The starting design is a 115-residue nanobody directed at a PqqD family protein from Eubacteriales, possibly a single domain of that protein.

Target sequence: MRTNKDFVKRNIGGENILVAVGDASQIFNGMISLNTVASFIWDNVDECGDVDKLVKRVLETFEIDEETARKDVEGFTGEFMQLGMIIEN

Starting nanobody sequence: QVQLVESGGALVQPGGSLRLSCAASGFTVTTGLMRWYRQAPGKEREWVAGMIASLGSISYEDSVKGRFTISRDDARNTVYLQMNSLKPEDTAVYYCNVYRGRQYWGQGTQVTVSS

The predicted pose of the binder on its target:
Amino acid sequence: MRTNKDFVKRNIGGENILVAVGDASQIFNGMISLNTVASFIWDNVDECGDVDKLVKRVLETFEIDEETARKDVEGFTGEFMQLGMIIEN
Amino acid sequence: QVQLVESGGALVQPGGSLRLSCAASGFTVTTGLMRWYRQAPGKEREWVAGMIASLGSISYEDSVKGRFTISRDDARNTVYLQMNSLKPEDTAVYYCNVYRGRQYWGQGTQVTVSS
């Protein structure tokens, strides 16, 4: 999996926001707010490439158990993919 | 199969309030991008509000910020648009929409704001 380059993350007023550009801007209106965990996952999708590596990276960064980390990673990447913000290779 | 059914449109006076409902079936409203659009007579359909519940993300078109609120009831699988301080320029057919890899539309509900 990799991030769709039609979405650009920006920090505005201390908030992490995805902004749709190019063709995606015709579908997505406004700004997409990301919480701390979702923002971290976004930043690591391209380098990690899969759920298992993302889970490992989340566990290294946050004080949470593996069950919670896996649920979060699967939930956010699944939703990102359904919205076309993440693309399968 | 994905279906969206809007309700709650009515005739109201300027300054009044309405709550629109969008009952969803074939998916849960906690997934995808749920949106409200509106189309005034002789105008193009325009985006009003959007919600990605799974991300906690909500956004509004500038002219409705502070007056309209998008929300959901997960138990009823329904999305709402609370419209306060209504103005004549809010007169339109309001459409519910979901984007889940493609767009799905409801049939619309008429809102008329006139004195």

Residues are numbered sequentially along each chain, not by an antibody scheme. All structures and binding effects described here are computed, and none has been tested experimentally.

The nanobody lies across the target stretch from I27 to S33 and a helical surface from F76 to L83. In CDR1, binder L33 rests against target F28, R35 hydrogen-bonds to the backbone of target I27, and the G32 backbone bonds to target E79. Framework W47 lies against target N29. In CDR2, I52 contacts target I32 and L83, S54 touches and bonds to target E79, L55 meets target F76 and F80, and S57 touches target I32 while bonding to the target S33 backbone. From CDR3, Y99 covers target I27, F28 and L83.

Each trial makes one replacement in the parent, meaning the best design up to that point.

## Trial 1: S59N

The S59N variant's predicted affinity for the target is higher than the parent's. In CDR2, serine only grazes target N29, G30 and M31. Asparagine settles against G30 and hydrogen-bonds to the M31 backbone, which binder S57 now also engages. The longer polar side chain probably reaches a backbone that serine falls short of. S59N is carried forward.

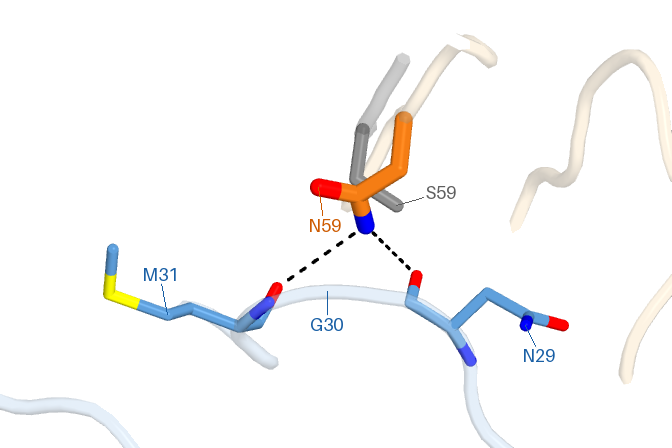
S59N beside target N29, G30 and M31, with the old side chain in gray, the new one in orange and target residues in blue. These views use one predicted model apiece and draw its polar contacts as dashes; the discussion ignores those that don't recur across predictions.

## Trial 2: L33Y

Judged against the parent, L33Y confers improved binding in the model. Tyrosine keeps this CDR1 position's contact with target F28 and adds hydrogen bonds to the side chain and backbone of target N29. A ring with a polar tip seems suited to these aromatic and polar neighbors, although binder S57 gives up its bond to target M31. L33Y is kept.

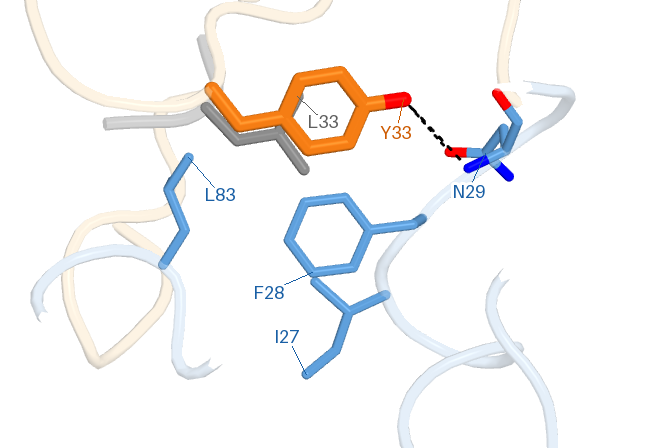
L33Y with target I27, F28, N29 and L83.

## Trial 3: L55I

Variant L55I shows a large predicted loss in affinity. The parent's leucine sits among target L34, F76, F80 and M85, whereas isoleucine retains only the phenylalanines. Binder I52, S57 and G101 also lose contacts. Isoleucine is similarly hydrophobic, but branching next to the backbone apparently fits this site poorly. Leucine stays.

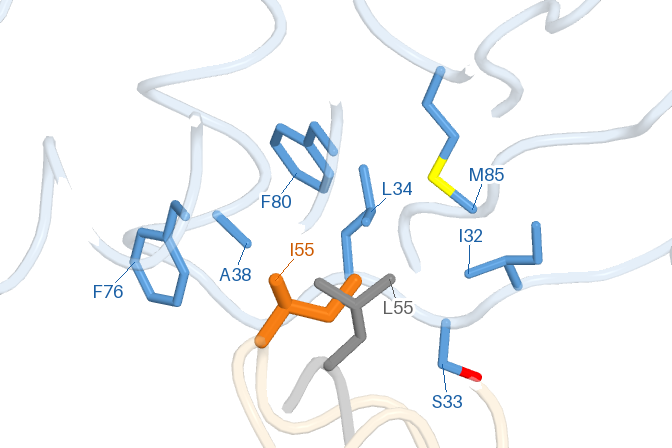
L55I among target L34, F76, F80 and M85.

## Trial 4: G101E

The G101E variant appears to bind more weakly than the parent, according to the model. Glycine in CDR3 forms a backbone-to-backbone hydrogen bond with target Q82, while glutamate merely brushes that residue. Glycine may allow a loop conformation that a side chain disfavors. The replacement is dropped.

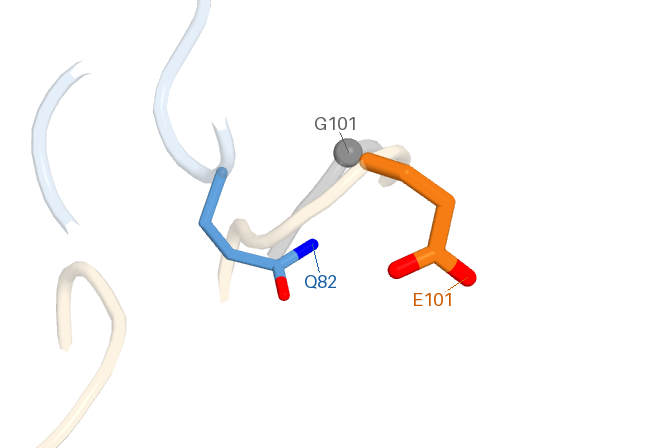
G101E next to target Q82.

## Trial 5: Y33W

Relative to the parent, Y33W is predicted to diminish binding greatly. Tyrosine lies against target F28 and bonds to target N29, but the tryptophan variant cannot be placed reliably, so its contacts are unknown. The bulkier ring, lacking a hydroxyl, may not fit here. Y33 is retained.

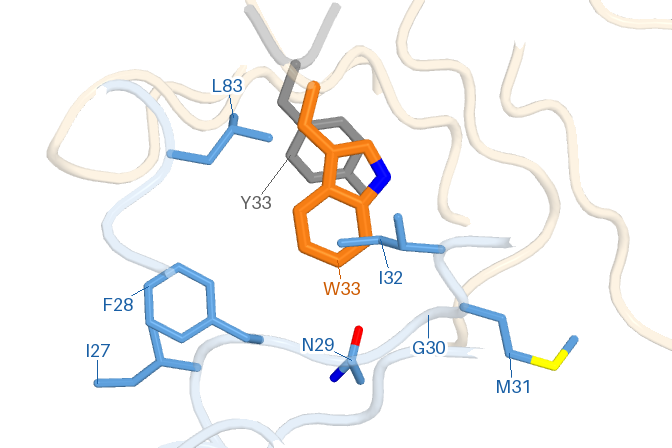
Y33W near target F28, N29 and G30.

## Trial 6: L55S

For variant L55S, the computed result is a steep drop in affinity. Leucine's contacts with target L34, F76, F80 and M85 vanish, and serine only skims target I32 and S33. Binder Y33 and S57 each lose a contact too. A small polar side chain presumably leaves the hydrophobic site unfilled. The parent is unchanged.

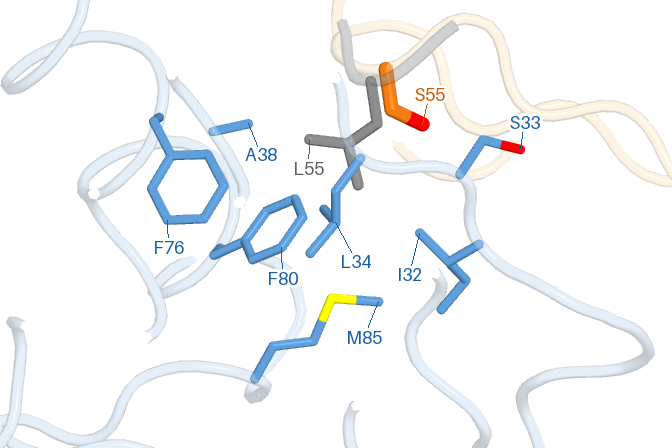
L55S with target I32, S33, L34, F76, F80 and M85.

## Trial 7: S54D

The S54D variant's modeled affinity is lower than the parent's. Serine hydrogen-bonds to target E79, while aspartate still touches it but trades that bond for a close approach of two negative charges. Repulsion is the likely cost. Binder I52 and L55 gain contact with E79, but I52 leaves target F28 and Y33 loses its bond to the target N29 side chain. S54D is discarded.

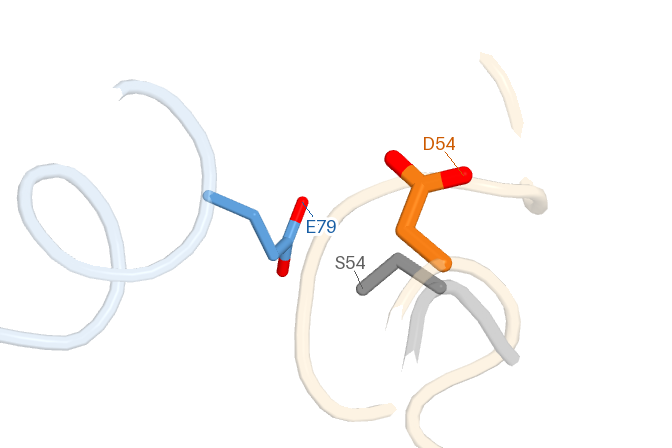
S54D facing target E79.

## Trial 8: R100K

Measured only by prediction, R100K binds less well than the parent. Arginine in CDR3 lies against target Q82, and lysine keeps both that contact and the positive charge while adding a hydrogen bond. The contacts therefore do not explain the decline. R100 stays.

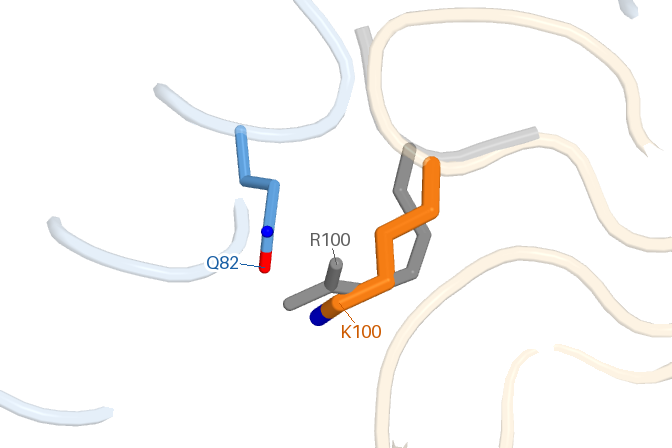
R100K alongside target Q82.

## Trial 9: L55F

Variant L55F gives a predicted gain in affinity. Phenylalanine keeps leucine's contacts with target L34, F76, F80 and M85 and extends to target I32, A38, E79 and L83. The backbones of binder F55 and S54 also form hydrogen bonds to target N35, although binder Y33 loses its bond to the target N29 side chain. The ring probably fills the hydrophobic site more completely and seats CDR2 against the target loop. L55F joins the parent.

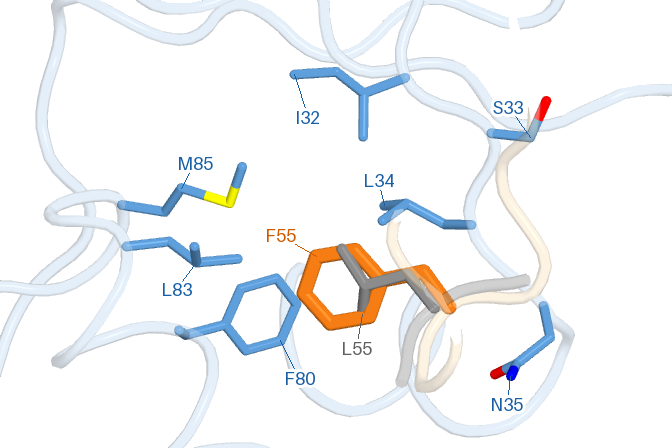
L55F among target I32, L34, N35, F80, L83 and M85.

## Trial 10: R35L

The R35L variant's expected affinity is far below the parent's. Arginine reaches from CDR1 to hydrogen-bond with the backbone of target I27, which a leucine side chain cannot do. The variant has no dependable modeled position, suggesting that this long polar side chain helps anchor the nanobody. R35 is retained.

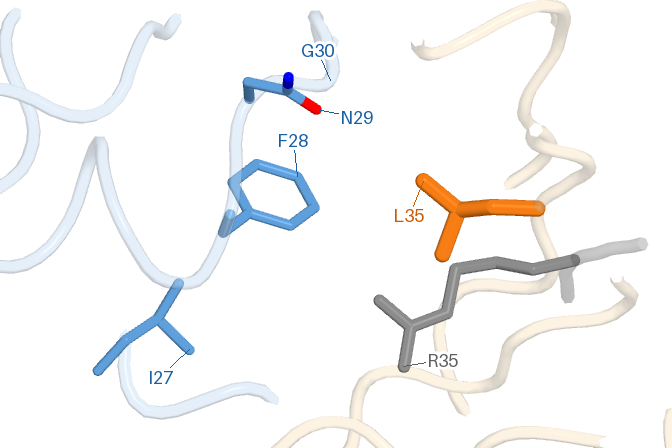
R35L near target I27, F28, N29 and G30.

## Trial 11: S57N

Compared with the parent, S57N sharply weakens predicted binding. Asparagine, like serine, touches target I32 and S33 and bonds to the S33 backbone. The losses lie nearby in CDR2: binder S54 and F55 give up their backbone bonds to target N35, and F55 parts from target L34. The larger side chain may displace the loop. Serine remains.

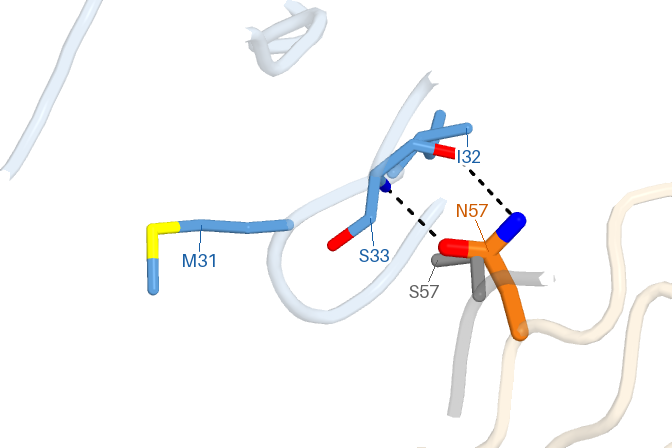
S57N against target M31, I32 and S33.

## Trial 12: S54G

Variant S54G shows a large computed loss in affinity. The serine backbone bonds to target N35, whereas glycine makes only glancing contact with target F76 and E79. Binder F55 loses its N35 bond as well. Since glycine has the same backbone groups, added flexibility or an altered loop shape is a plausible cause. The replacement is not kept.

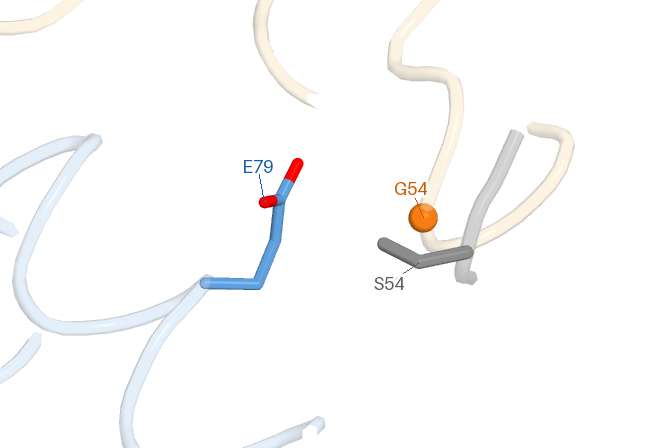
S54G beside target E79.

## Trial 13: Y99Q

The Y99Q variant is predicted to bind much more weakly than the parent. The CDR3 tyrosine spans target I27, F28 and L83, and with glutamine the model finds no trustworthy arrangement of the complex. A flexible polar side chain probably cannot stand in for a broad ring over this nonpolar patch. Y99 stays.

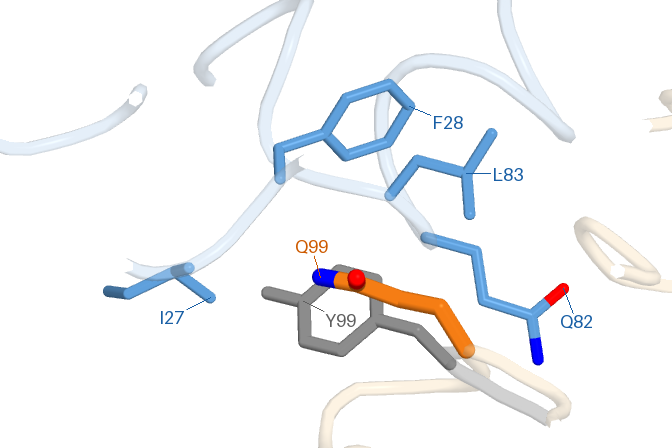
Y99Q with target I27, F28, Q82 and L83.

## Trial 14: I52W

Judged against the parent, I52W greatly reduces modeled binding. Isoleucine in CDR2 nestles against target F28, I32 and L83, while the tryptophan variant's placement is too uncertain to assign contacts. Hydrophobicity alone seems insufficient, perhaps because there is little room for a large ring. Isoleucine is kept.

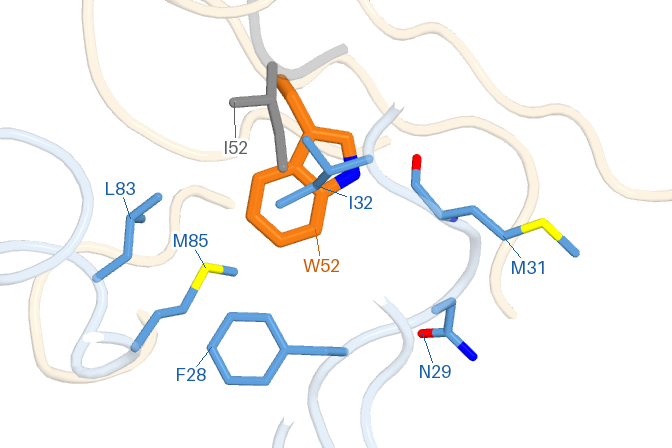
I52W among target F28, I32, L83 and M85.

## Trial 15: Y33I

For variant Y33I, the prediction is a large fall in affinity. The parent's tyrosine contacts target F28 and bonds to the target N29 backbone; with isoleucine, no reliable binding geometry emerges. Isoleucine cannot make that bond, but neither could the original leucine, so its branched shape may also matter. With tryptophan disfavored too, shape appears to be critical here. Y33 remains.

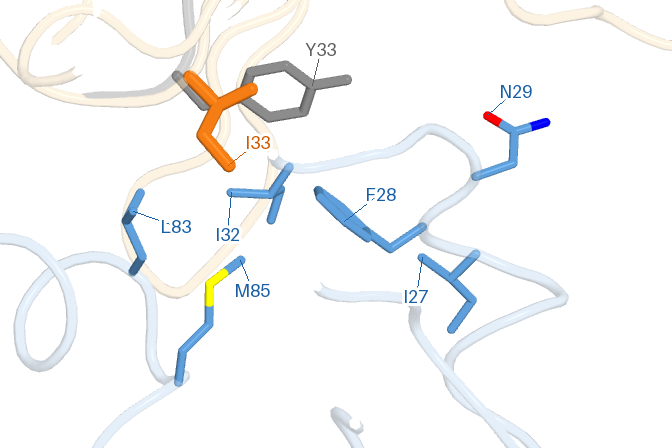
Y33I near target I27, F28, N29 and I32.

## Trial 16: S54R

The S54R variant's computed affinity exceeds the parent's. Arginine preserves the backbone bond to target N35, lies along target G75, F76 and E79, and hydrogen-bonds to the G75 backbone. Binder Y33 regains its bond to the target N29 side chain, while F55 loses contact with target I32. The added reach probably helps, and a positive charge near E79 would fit the decline seen with aspartate, though no salt bridge is modeled. S54R is carried forward.

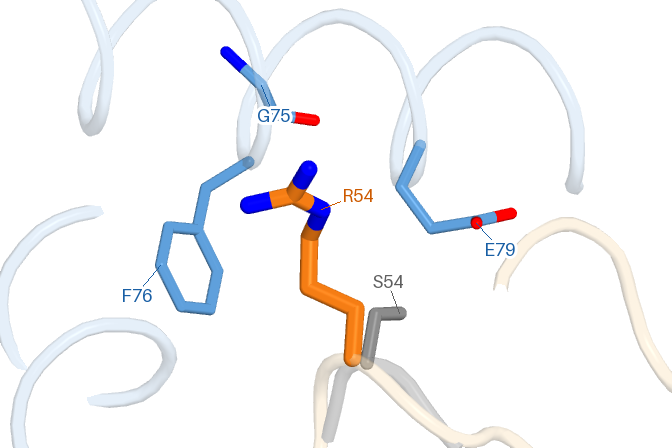
S54R along target G75, F76 and E79.

## Trial 17: N59R

Relative to the parent, N59R leaves predicted binding about the same. Asparagine's bond to the target M31 backbone gives way to a salt bridge with target E15 and a hydrogen bond to target S33. Binder I52, F55 and Q103 pick up contacts, but Y33 loses its bond to the target N29 backbone. The gains and losses may roughly cancel. N59 stays.

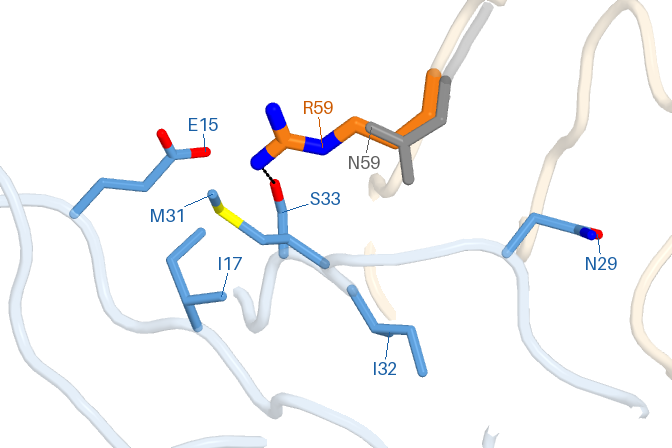
N59R with target E15, M31 and S33.

## Trial 18: F55E

Variant F55E shows a pronounced loss in expected affinity. Glutamate still touches target F76 and F80 and bonds to target E79 through its backbone, but phenylalanine's contacts with target L34, A38, L83 and M85 disappear. So do the bonds from binder positions 54 and 55 to target N35, and despite some new contacts elsewhere, binder G32 and Y33 each lose a bond. A carboxylate is probably costly in a hydrophobic site beside acidic E79. F55 is retained.

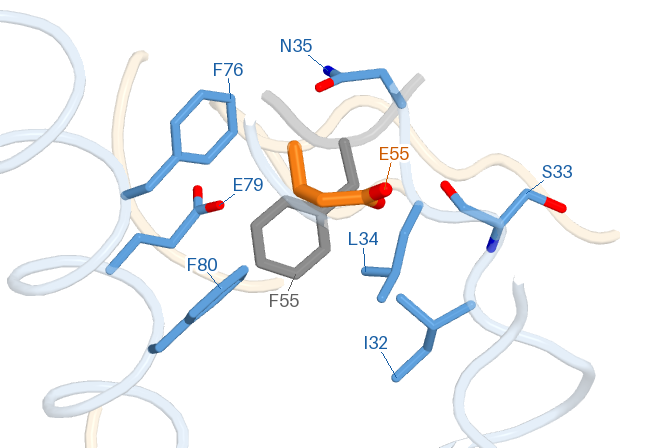
F55E among target L34, N35, F76, E79 and F80.

## The final design

The best design overall is L33Y+S54R+L55F+S59N. It is predicted to bind far better than the starting nanobody, and its interface is modeled with confidence.

Final nanobody sequence: QVQLVESGGALVQPGGSLRLSCAASGFTVTTGYMRWYRQAPGKEREWVAGMIARFGSINYEDSVKGRFTISRDDARNTVYLQMNSLKPEDTAVYYCNVYRGRQYWGQGTQVTVSS

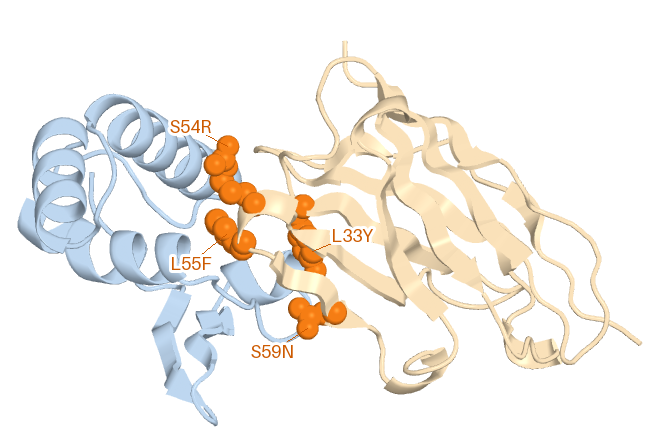
The whole final complex, with the target in pale blue, the binder in pale orange and the side chains that differ from the start as orange spheres.

## What the target favors

The predictions favor filling the hydrophobic site around target L34, A38, F76, F80, L83 and M85 from binder position 55. Phenylalanine does best, followed by leucine, while isoleucine, serine and glutamate fare much worse. The neighboring CDR2 residues appear to support backbone bonding to target N35. Arginine is preferred at binder position 54, where glycine and a negative charge near target E79 are to be avoided, and small serine is preferred to asparagine at 57.

Around target I27, F28, N29 and L83, the models favor tyrosines at binder positions 33 and 99, a compact isoleucine at 52, and arginine at 35 to reach the target backbone. Tryptophan at 33 or 52, isoleucine at 33, leucine at 35 and glutamine at 99 are all strongly disfavored. Beside target Q82, binder R100 and G101 are best left as they are. Binder position 59 is more tolerant, accepting asparagine or arginine, each with its own polar partners. Overall, predicted binding benefits from side chains that fit closely and extend the interface while preserving its backbone hydrogen bonds.